Q: The target is the pyruvate/ketoisovalerate oxidoreductase catalytic domain-containing protein from Clostridiaceae bacterium BRH_c20a.

Target sequence: MASVALANYAMKKGLEVLGTETIGSAQRGGSVVSHMRISDKKIHSPLVPNGRADILIGFEPIEAVRNIHFLNPKGKFIINNYPVPTIFCNMGMEEYPSEEEILGALKARCAQGYVIGASEKAKEMGTLMMTNVIMLGALAGIEPFFEKQELERVIAKLLPKKVLEQNLLAYEVGYKMVTNSEANAVTA

Starting nanobody: QVQLQESGGGLVQAGGSLRLSCAASGNIFRVLVAGWYRQAPGKEREFVAGILRNGNADYADSVKGRFTISRDNAKNTVYLQMNSLKPEDTAVYYCAVFAQLATPRRIYQVYWGQGTQVTVSS

A model of the two together, with the target as the first chain:
């Protein structure tokens, strides 16, 4: 859903989009990393080169740290603070890093970012399924290319009528988490 | 590997109608988003209409109520019915699709058509 929303937004602006998904190891439960490139010029490869991503959106803190090498140091990150230890962590075969270790790694790479409780808020609002929409709202709050009302309209067209009102509220919540975010901002 | 074939453009008098078609072919697993765009001489390309796989459509304010976008998922074809045409609708009309490719690596790409001329005379 998030990839379709961002691609549709870019298409409405007449831009090129090329992307791919990669799947992590079986030890990580087959985690997915999505690459999306948007440009006014032809894009020749779907993969974002190391250090070239303008924005990193992390739905799980350790996965965000493992992929931080894609992020441009002058870029921005939004991390959903919702740890999901692997089965190996739950069995004692791996250790999940502390919040301090995760935050340290993020700050060492990039000066601009937000760590937000999108999944926690989605659960409070009734379902974890709204996490993606909260994160898209936060994206609109930090990146001027994604205009708030315009991205909201794109998202609205993707949603079933019965969940539309709740998800548009979730989008607004996500936006406010980073625009009213003196308590949520992470600085290097 | 993906090709868009546009058709249906031409010359029409103001108040008339045209129907544009865009057939997508090639190594496509599915078309997720499709749309029509236009570019008049000396202007930038602008959004006209878009449609999602579920049929939900969106339109530029300048064409609402006059244009209807539709799609046939079985044929990977997108249509634009243009009614009550005005001289300001004169432009080259481009089809675009956001498609998932039928490849082992999941690849998603926007493809653009070559354009078809629509001319609306007074």
């Amino acid at each position: 859903m998030a990839s379709v929303a961002l691609a549709n937004y870019a298409m409405k602006k007449g831009l090129e989009v090329l992307g791919t998904e990669t799947i992590g190891s079986a030890q990580r439960g087959g985690s997915v990393v999505s690459h999306m490139r948007i440009s006014d010029k032809k894009i020749h490869s779907p993969l974002v080169p190391n250090g070239r991503a303008d924005i990193l959106i992390g739905f799980e803190p350790i996965e965000a740290v493992r992929n931080i090498h894609f992020l441009n140091p002058k870029g921005k990150f939004i991390i959903n603070n919702y740890p999901v230890p692997t089965i190996f962590c739950n069995m004692g075969m791996e250790e999940y890093p502390s919040e301090e270790e995760i935050l340290g790694a993020l700050k060492a790479r990039c000066a601009q970012g937000y760590v937000i409780g999108a999944s926690e808020k989605a659960k409070e609002m009734g379902t974890l399924m709204m996490t993606n929409v909260i994160m898209l709202g936060a994206l609109a709050g930090i990146e001027p290319f994604f205009e708030k009302q315009e991205l909201e309209r794109v998202i609205a067209k993707l949603l079933p009528k019965k969940v539309l009102e709740q998800n548009l509220l979730a989008y607004e919540v996500g936006y406010k988490m980073v625009t009213n975010s003196e308590a949520n901002a992470v600085t290097a | 590997q993906v090709q868009l074939q546009e058709s249906g453009g031409g010359l029409v008098q103001a108040g008339g109608s045209l129907r544009l078609s865009c057939a997508a072919s090639g190594n496509i697993f599915r078309v997720l988003v499709a749309g029509w765009y236009r570019q008049a001489p000396g202007k930038e390309r602008e959004f006209v209409a878009g449609i999602l796989r579920n049929g939900n459509a969106d339109y530029a304010d300048s064409v609402k109520g006059r244009f209807t976008i539709s799609r046939d998922n079985a044929k990977n074809t997108v249509y634009l019915q243009m009614n009550s045409l005005k001289p300001e609708d004169t432009a080259v009309y481009y089809c675009a699709v956001f498609a998932q490719l039928a490849t082992p690596r999941r690849i998603y790409q926007v493809y653009w058509g070559q354009g078809t001329q629509v001319t609306v005379s007074s």

A: All structures and binding effects discussed here are computed predictions, not measurements.

Q: The starting design is our reference, with each chain numbered sequentially. Its CDR3 residue I107 grazes target L18, G19 and T20. Can I order I107Q without worrying about losing binding?

A: No, predicted binding drops. Glutamine settles against target P46, and binder R106 loses its backbone hydrogen bonds to target T20 and E21. Binder Y108 trades target E21 for T20, H35 and M36, suggesting that the loop shifts unfavorably.

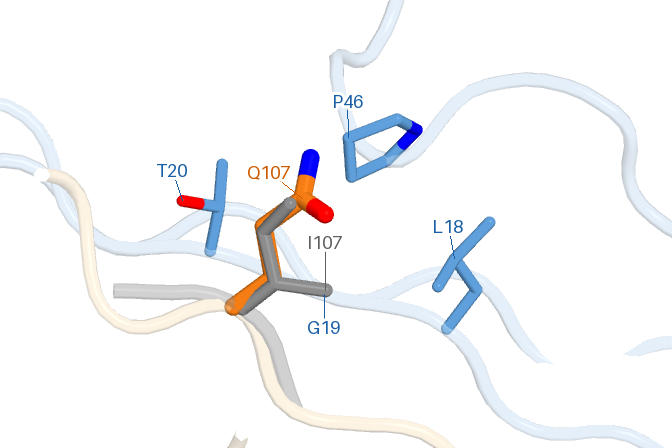
I107Q beside target L18, G19, T20 and P46, with the old side chain gray, the new one orange and target residues blue. In every panel, a dashed line is a polar contact in that particular model; the text counts only contacts that most of the models share.

Q: Binder V110 in CDR3 rests on target M11 and V17 and pairs with V17's backbone. Can the V110F variant out-bind the reference?

A: No, it is predicted to fall far short. No reliable bound arrangement emerges, perhaps because the ring is too large for the space valine fills.

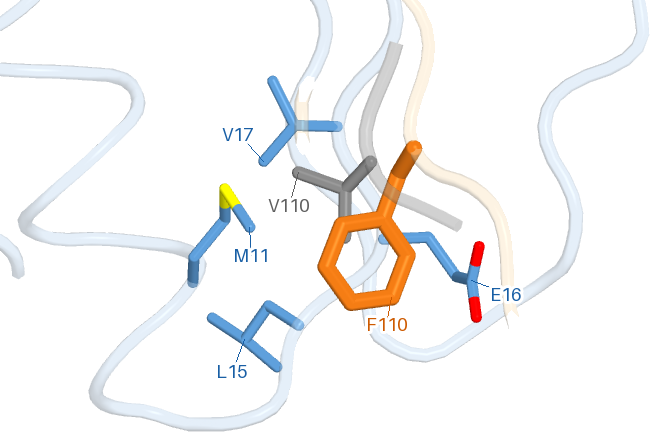
V110F with target M11 and V17.

Q: Binder Y108 in CDR3 lies against target E21 and shares a backbone hydrogen bond with G19. After Y108Q, how well does this nanobody bind?

A: About as well as before, by prediction, so the reference stays. Glutamine keeps the G19 bond, and binder R105 bonds to target T20 as R106 loses its backbone links. The ring appears dispensable.

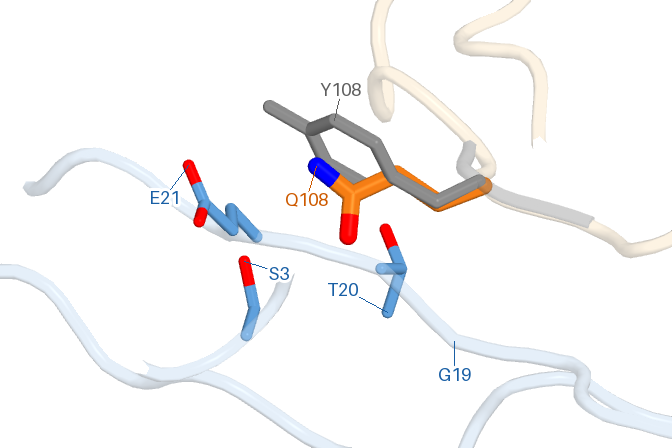
Y108Q with target G19, T20 and E21.

Q: Binder N56 and A57 in CDR2 hydrogen-bond with target K157, while V110 sits on target M11 and V17. Could you tell me whether combining N56W, A57Y and V110K makes a weaker binder?

A: Yes, a much weaker one is predicted, with no dependable placement on the target. Burying lysine's charge in a nonpolar spot is a plausible cause, but this trial cannot separate the changes.

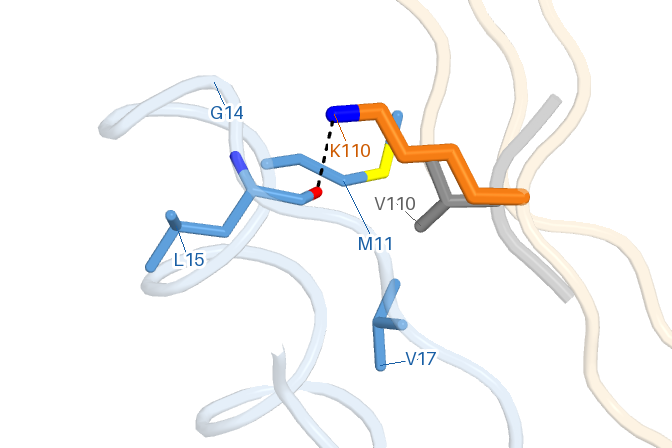
V110K with target M11, G14 and V17.

Q: Back at binder Y108, which contacts target G19 and E21, can I order Y108I without risking binding?

A: No, expected binding drops sharply, and the modelled complex becomes uncertain. Since glutamine is tolerated, losing the ring is an unlikely explanation. Isoleucine branches right next to the backbone and may crowd this stretch.

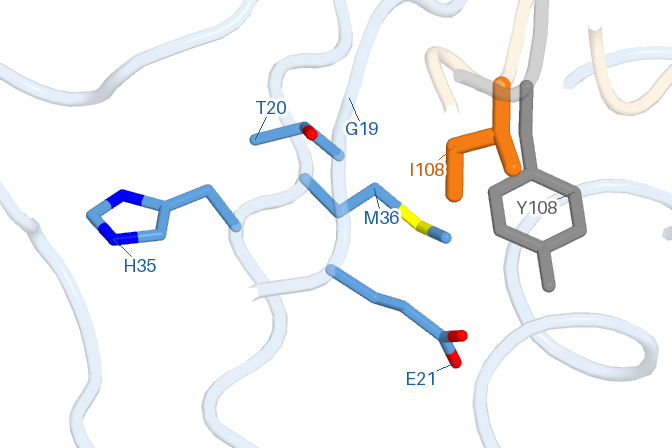
Y108I with target G19, E21, H35 and M36.

Q: Binder L32 in CDR1 brushes target V4. In CDR3, R106 bonds to target T20 and E21, and Y108 meets G19 and E21. Can a variant with L32F, R106K and Y108L out-bind the reference?

A: No, the prediction is a tie, and none is kept. Phenylalanine packs against V4, lysine preserves the T20 bond and a salt bridge to E21, and leucine retains the G19 backbone bond. The main interactions seem to survive, though gains and losses could cancel.

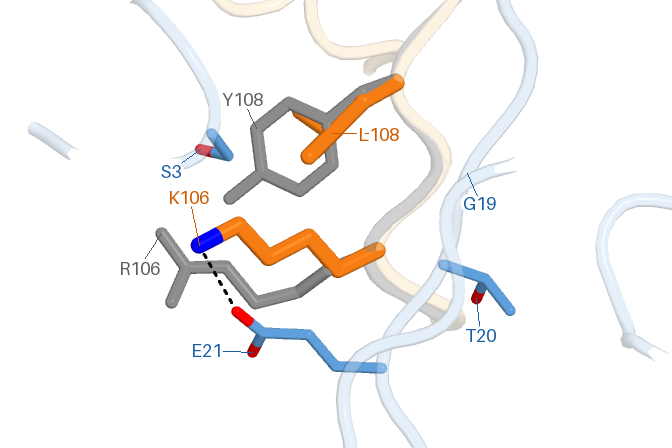
R106K and Y108L with target G19, T20 and E21.

Q: In CDR3, F98 covers target A7 and M11, I107 skims L18 through T20, and Q109 leans on L18. After F98H, I107Q and Q109M, how well does it bind?

A: Far less well, the predictions say, leaving no trustworthy contacts to inspect. I107Q is unfavorable alone, and polar histidine may suit the nonpolar patch poorly, but each change's share is unknown.

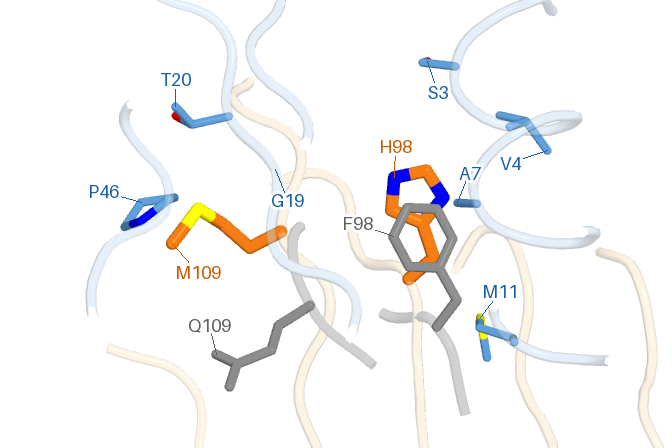
F98H and Q109M with target A7, M11, G19 and P46.

Q: Binder N54 in CDR2 only just reaches target K157 and L158. I wonder whether N54D makes this a weaker binder.

A: Not weaker, just equivalent in the predictions, so it is left out. Aspartate finds no lasting partner despite the nearby lysine, which may be why its charge adds nothing.

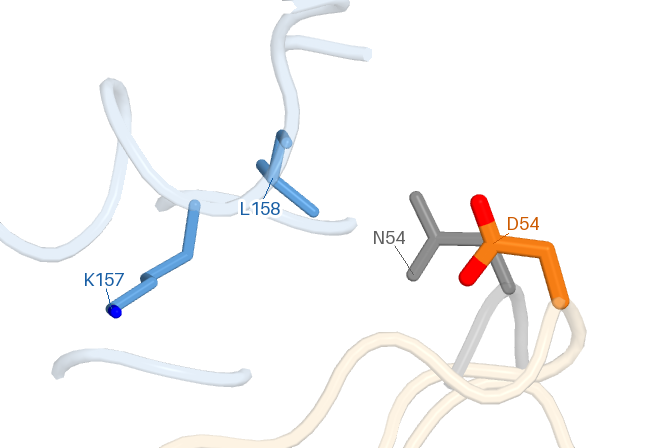
N54D with target K157 and L158.

Q: Binder D58 in CDR2 forms a salt bridge with target K12 and touches K157. Is D58T safe to order without losing binding?

A: No, binding is expected to drop. Threonine still touches K157 but has no negative charge to pair with K12, and that lost bridge probably explains the decline.

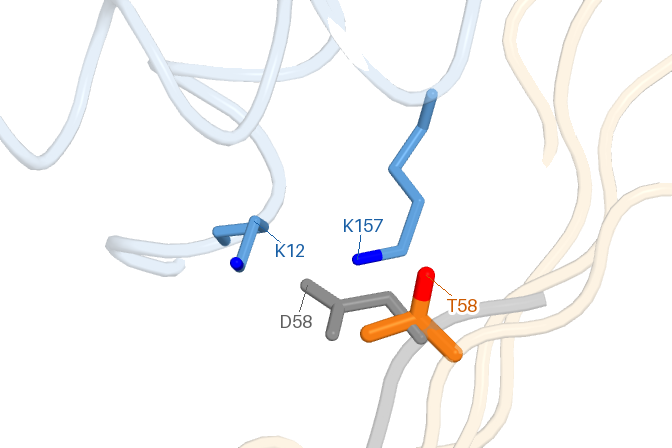
D58T with target K12 and K157.

Q: Binder F98 lies on A7 and M11 of a target helix. Can F98Y out-bind the reference?

A: Yes, it is predicted to, and this variant becomes the reference. Tyrosine keeps an aromatic ring on the same residues. Its hydroxyl shows no new bond to the target, so the contacts leave the gain unexplained.

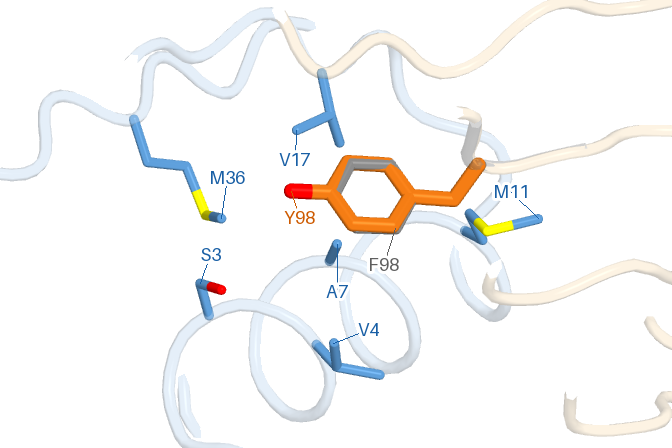
F98Y with target V4, A7 and M11.

Q: Binder Y98 now covers target A7 and M11, while R106 and Y108 hold the target strand from G19 to E21. After Y98H, R106S and Y108W, how does binding fare?

A: It is predicted to be far worse, with no convincing docked structure. Histidine at 98 again accompanies a large loss, but a short serine or bulky tryptophan could also unsettle the strand pairing.

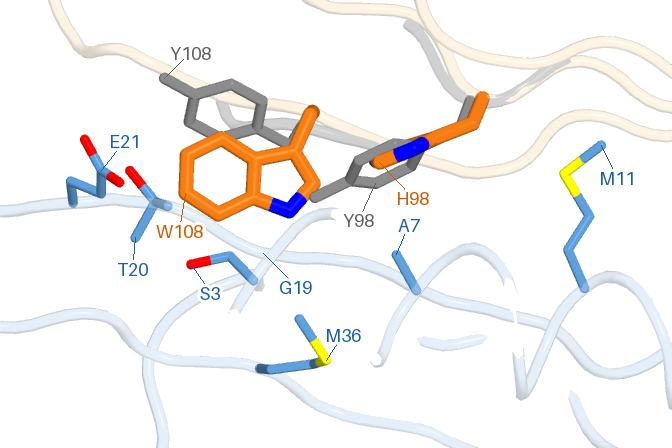
Y108W and Y98H with target A7, M11, G19 and E21.

Q: Binder L32 makes only glancing contact with target V4. Might you tell me if L32Y weakens binding?

A: Predicted binding is stronger, in fact, and L32Y joins F98Y in the reference. Both tyrosines now press against V4, so the larger side chain probably helps cover this part of the helix.

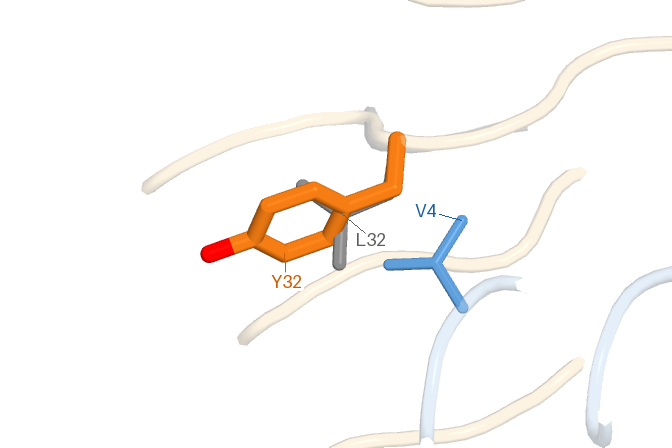
L32Y with target V4.

Q: Binder A34 in CDR1 has no stable target contact, L52 in CDR2 rests on target K157 and L158, and Q109 touches target L18. Can I order A34M, L52A and Q109R together without sacrificing binding?

A: Yes, computed binding improves, and all three enter the reference. Methionine brushes target M11, alanine largely withdraws from K157 and L158, and arginine keeps L18 while hydrogen-bonding to the backbone of target I43.

Binder D58 gains a salt bridge to K157 and N56 bonds to target L159, although binder A57 and R106 each lose a backbone bond. Arginine's reach and a resettled CDR2 may both help, but this trial isolates neither.

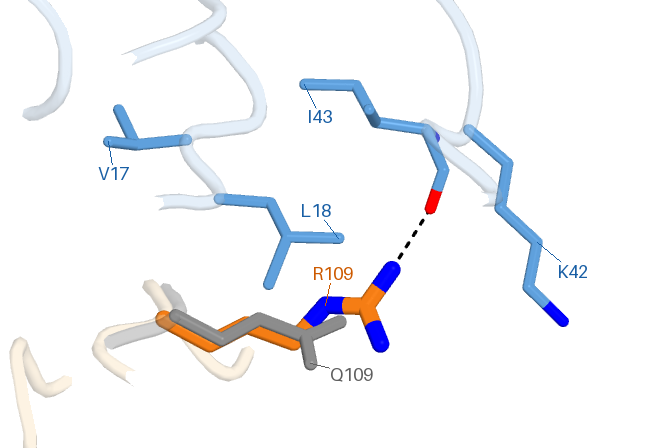
Q109R with target L18 and I43.

Q: Binder V33 in CDR1 contacts target N8 and M11, Y98 covers V4 and A7, and R105 in CDR3 grazes T20 and L47. Can a variant with V33A, Y98V and R105N beat the reference?

A: No, its predicted binding falls far short. Alanine keeps N8 but loses M11, and valine meets A7 and M11 but misses V4. Asparagine's backbone bonds to target T20 and E21 as binder R106 and Y108 lose contacts there. Thinner packing on the helix, a shifted loop or both could be responsible.

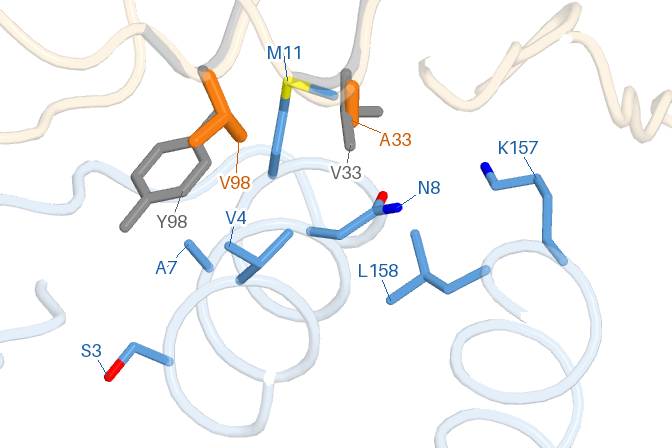
Y98V and V33A with target V4, A7, N8 and M11.

Q: Binder R109 lies along target L18 and bonds to I43's backbone. After R109M, how well does the nanobody bind?

A: Much less well, by prediction. Methionine preserves the L18 packing but cannot donate the hydrogen bond to I43, suggesting that arginine's charged, bond-donating tip matters.

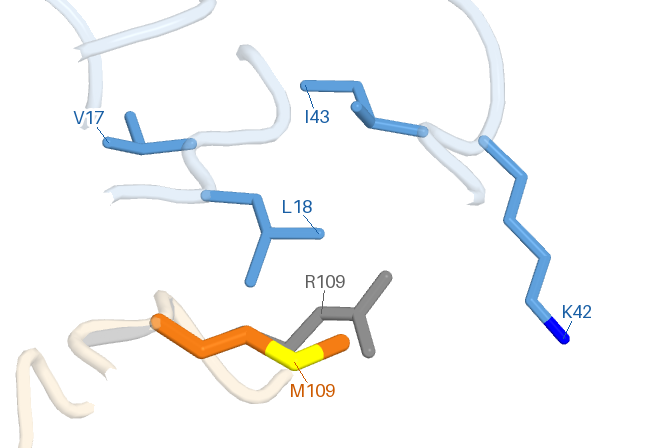
R109M with target L18 and I43.

Q: Which design comes out best overall?

A: The one carrying L32Y, A34M, L52A, F98Y and Q109R. It is predicted to bind far better than the start, with a confidently modelled interface.

Its sequence: QVQLQESGGGLVQAGGSLRLSCAASGNIFRVYVMGWYRQAPGKEREFVAGIARNGNADYADSVKGRFTISRDNAKNTVYLQMNSLKPEDTAVYYCAVYAQLATPRRIYRVYWGQGTQVTVSS

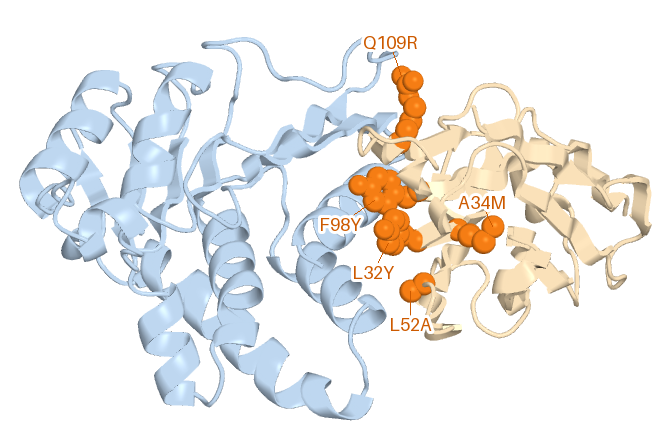
The final complex, with the target pale blue, the binder pale orange and side chains that differ from the start as orange spheres.

Q: What does this target want from a binder?

A: The predictions favor covering the target helix from V4 to M11 with tyrosines at binder positions 32 and 98, alongside V33 and framework Y37. They also favor an acidic residue at 58 to meet target K12 and K157.

Along the target strand from V17 to E21, CDR3 holds on largely through backbone bonds. The preferred pattern is compact valine at 110, arginine at 109 reaching target I43, and isoleucine over glutamine at 107. Arginine or lysine at 106 can pair with target E21, and 108 appears to accept tyrosine, glutamine or leucine.

The predictions argue against a bulky ring at 110, isoleucine at 108, and removing the charged groups at 58 or 109. Lysine at 110 and histidine or valine at 98 also look risky, though that evidence comes only from combined changes.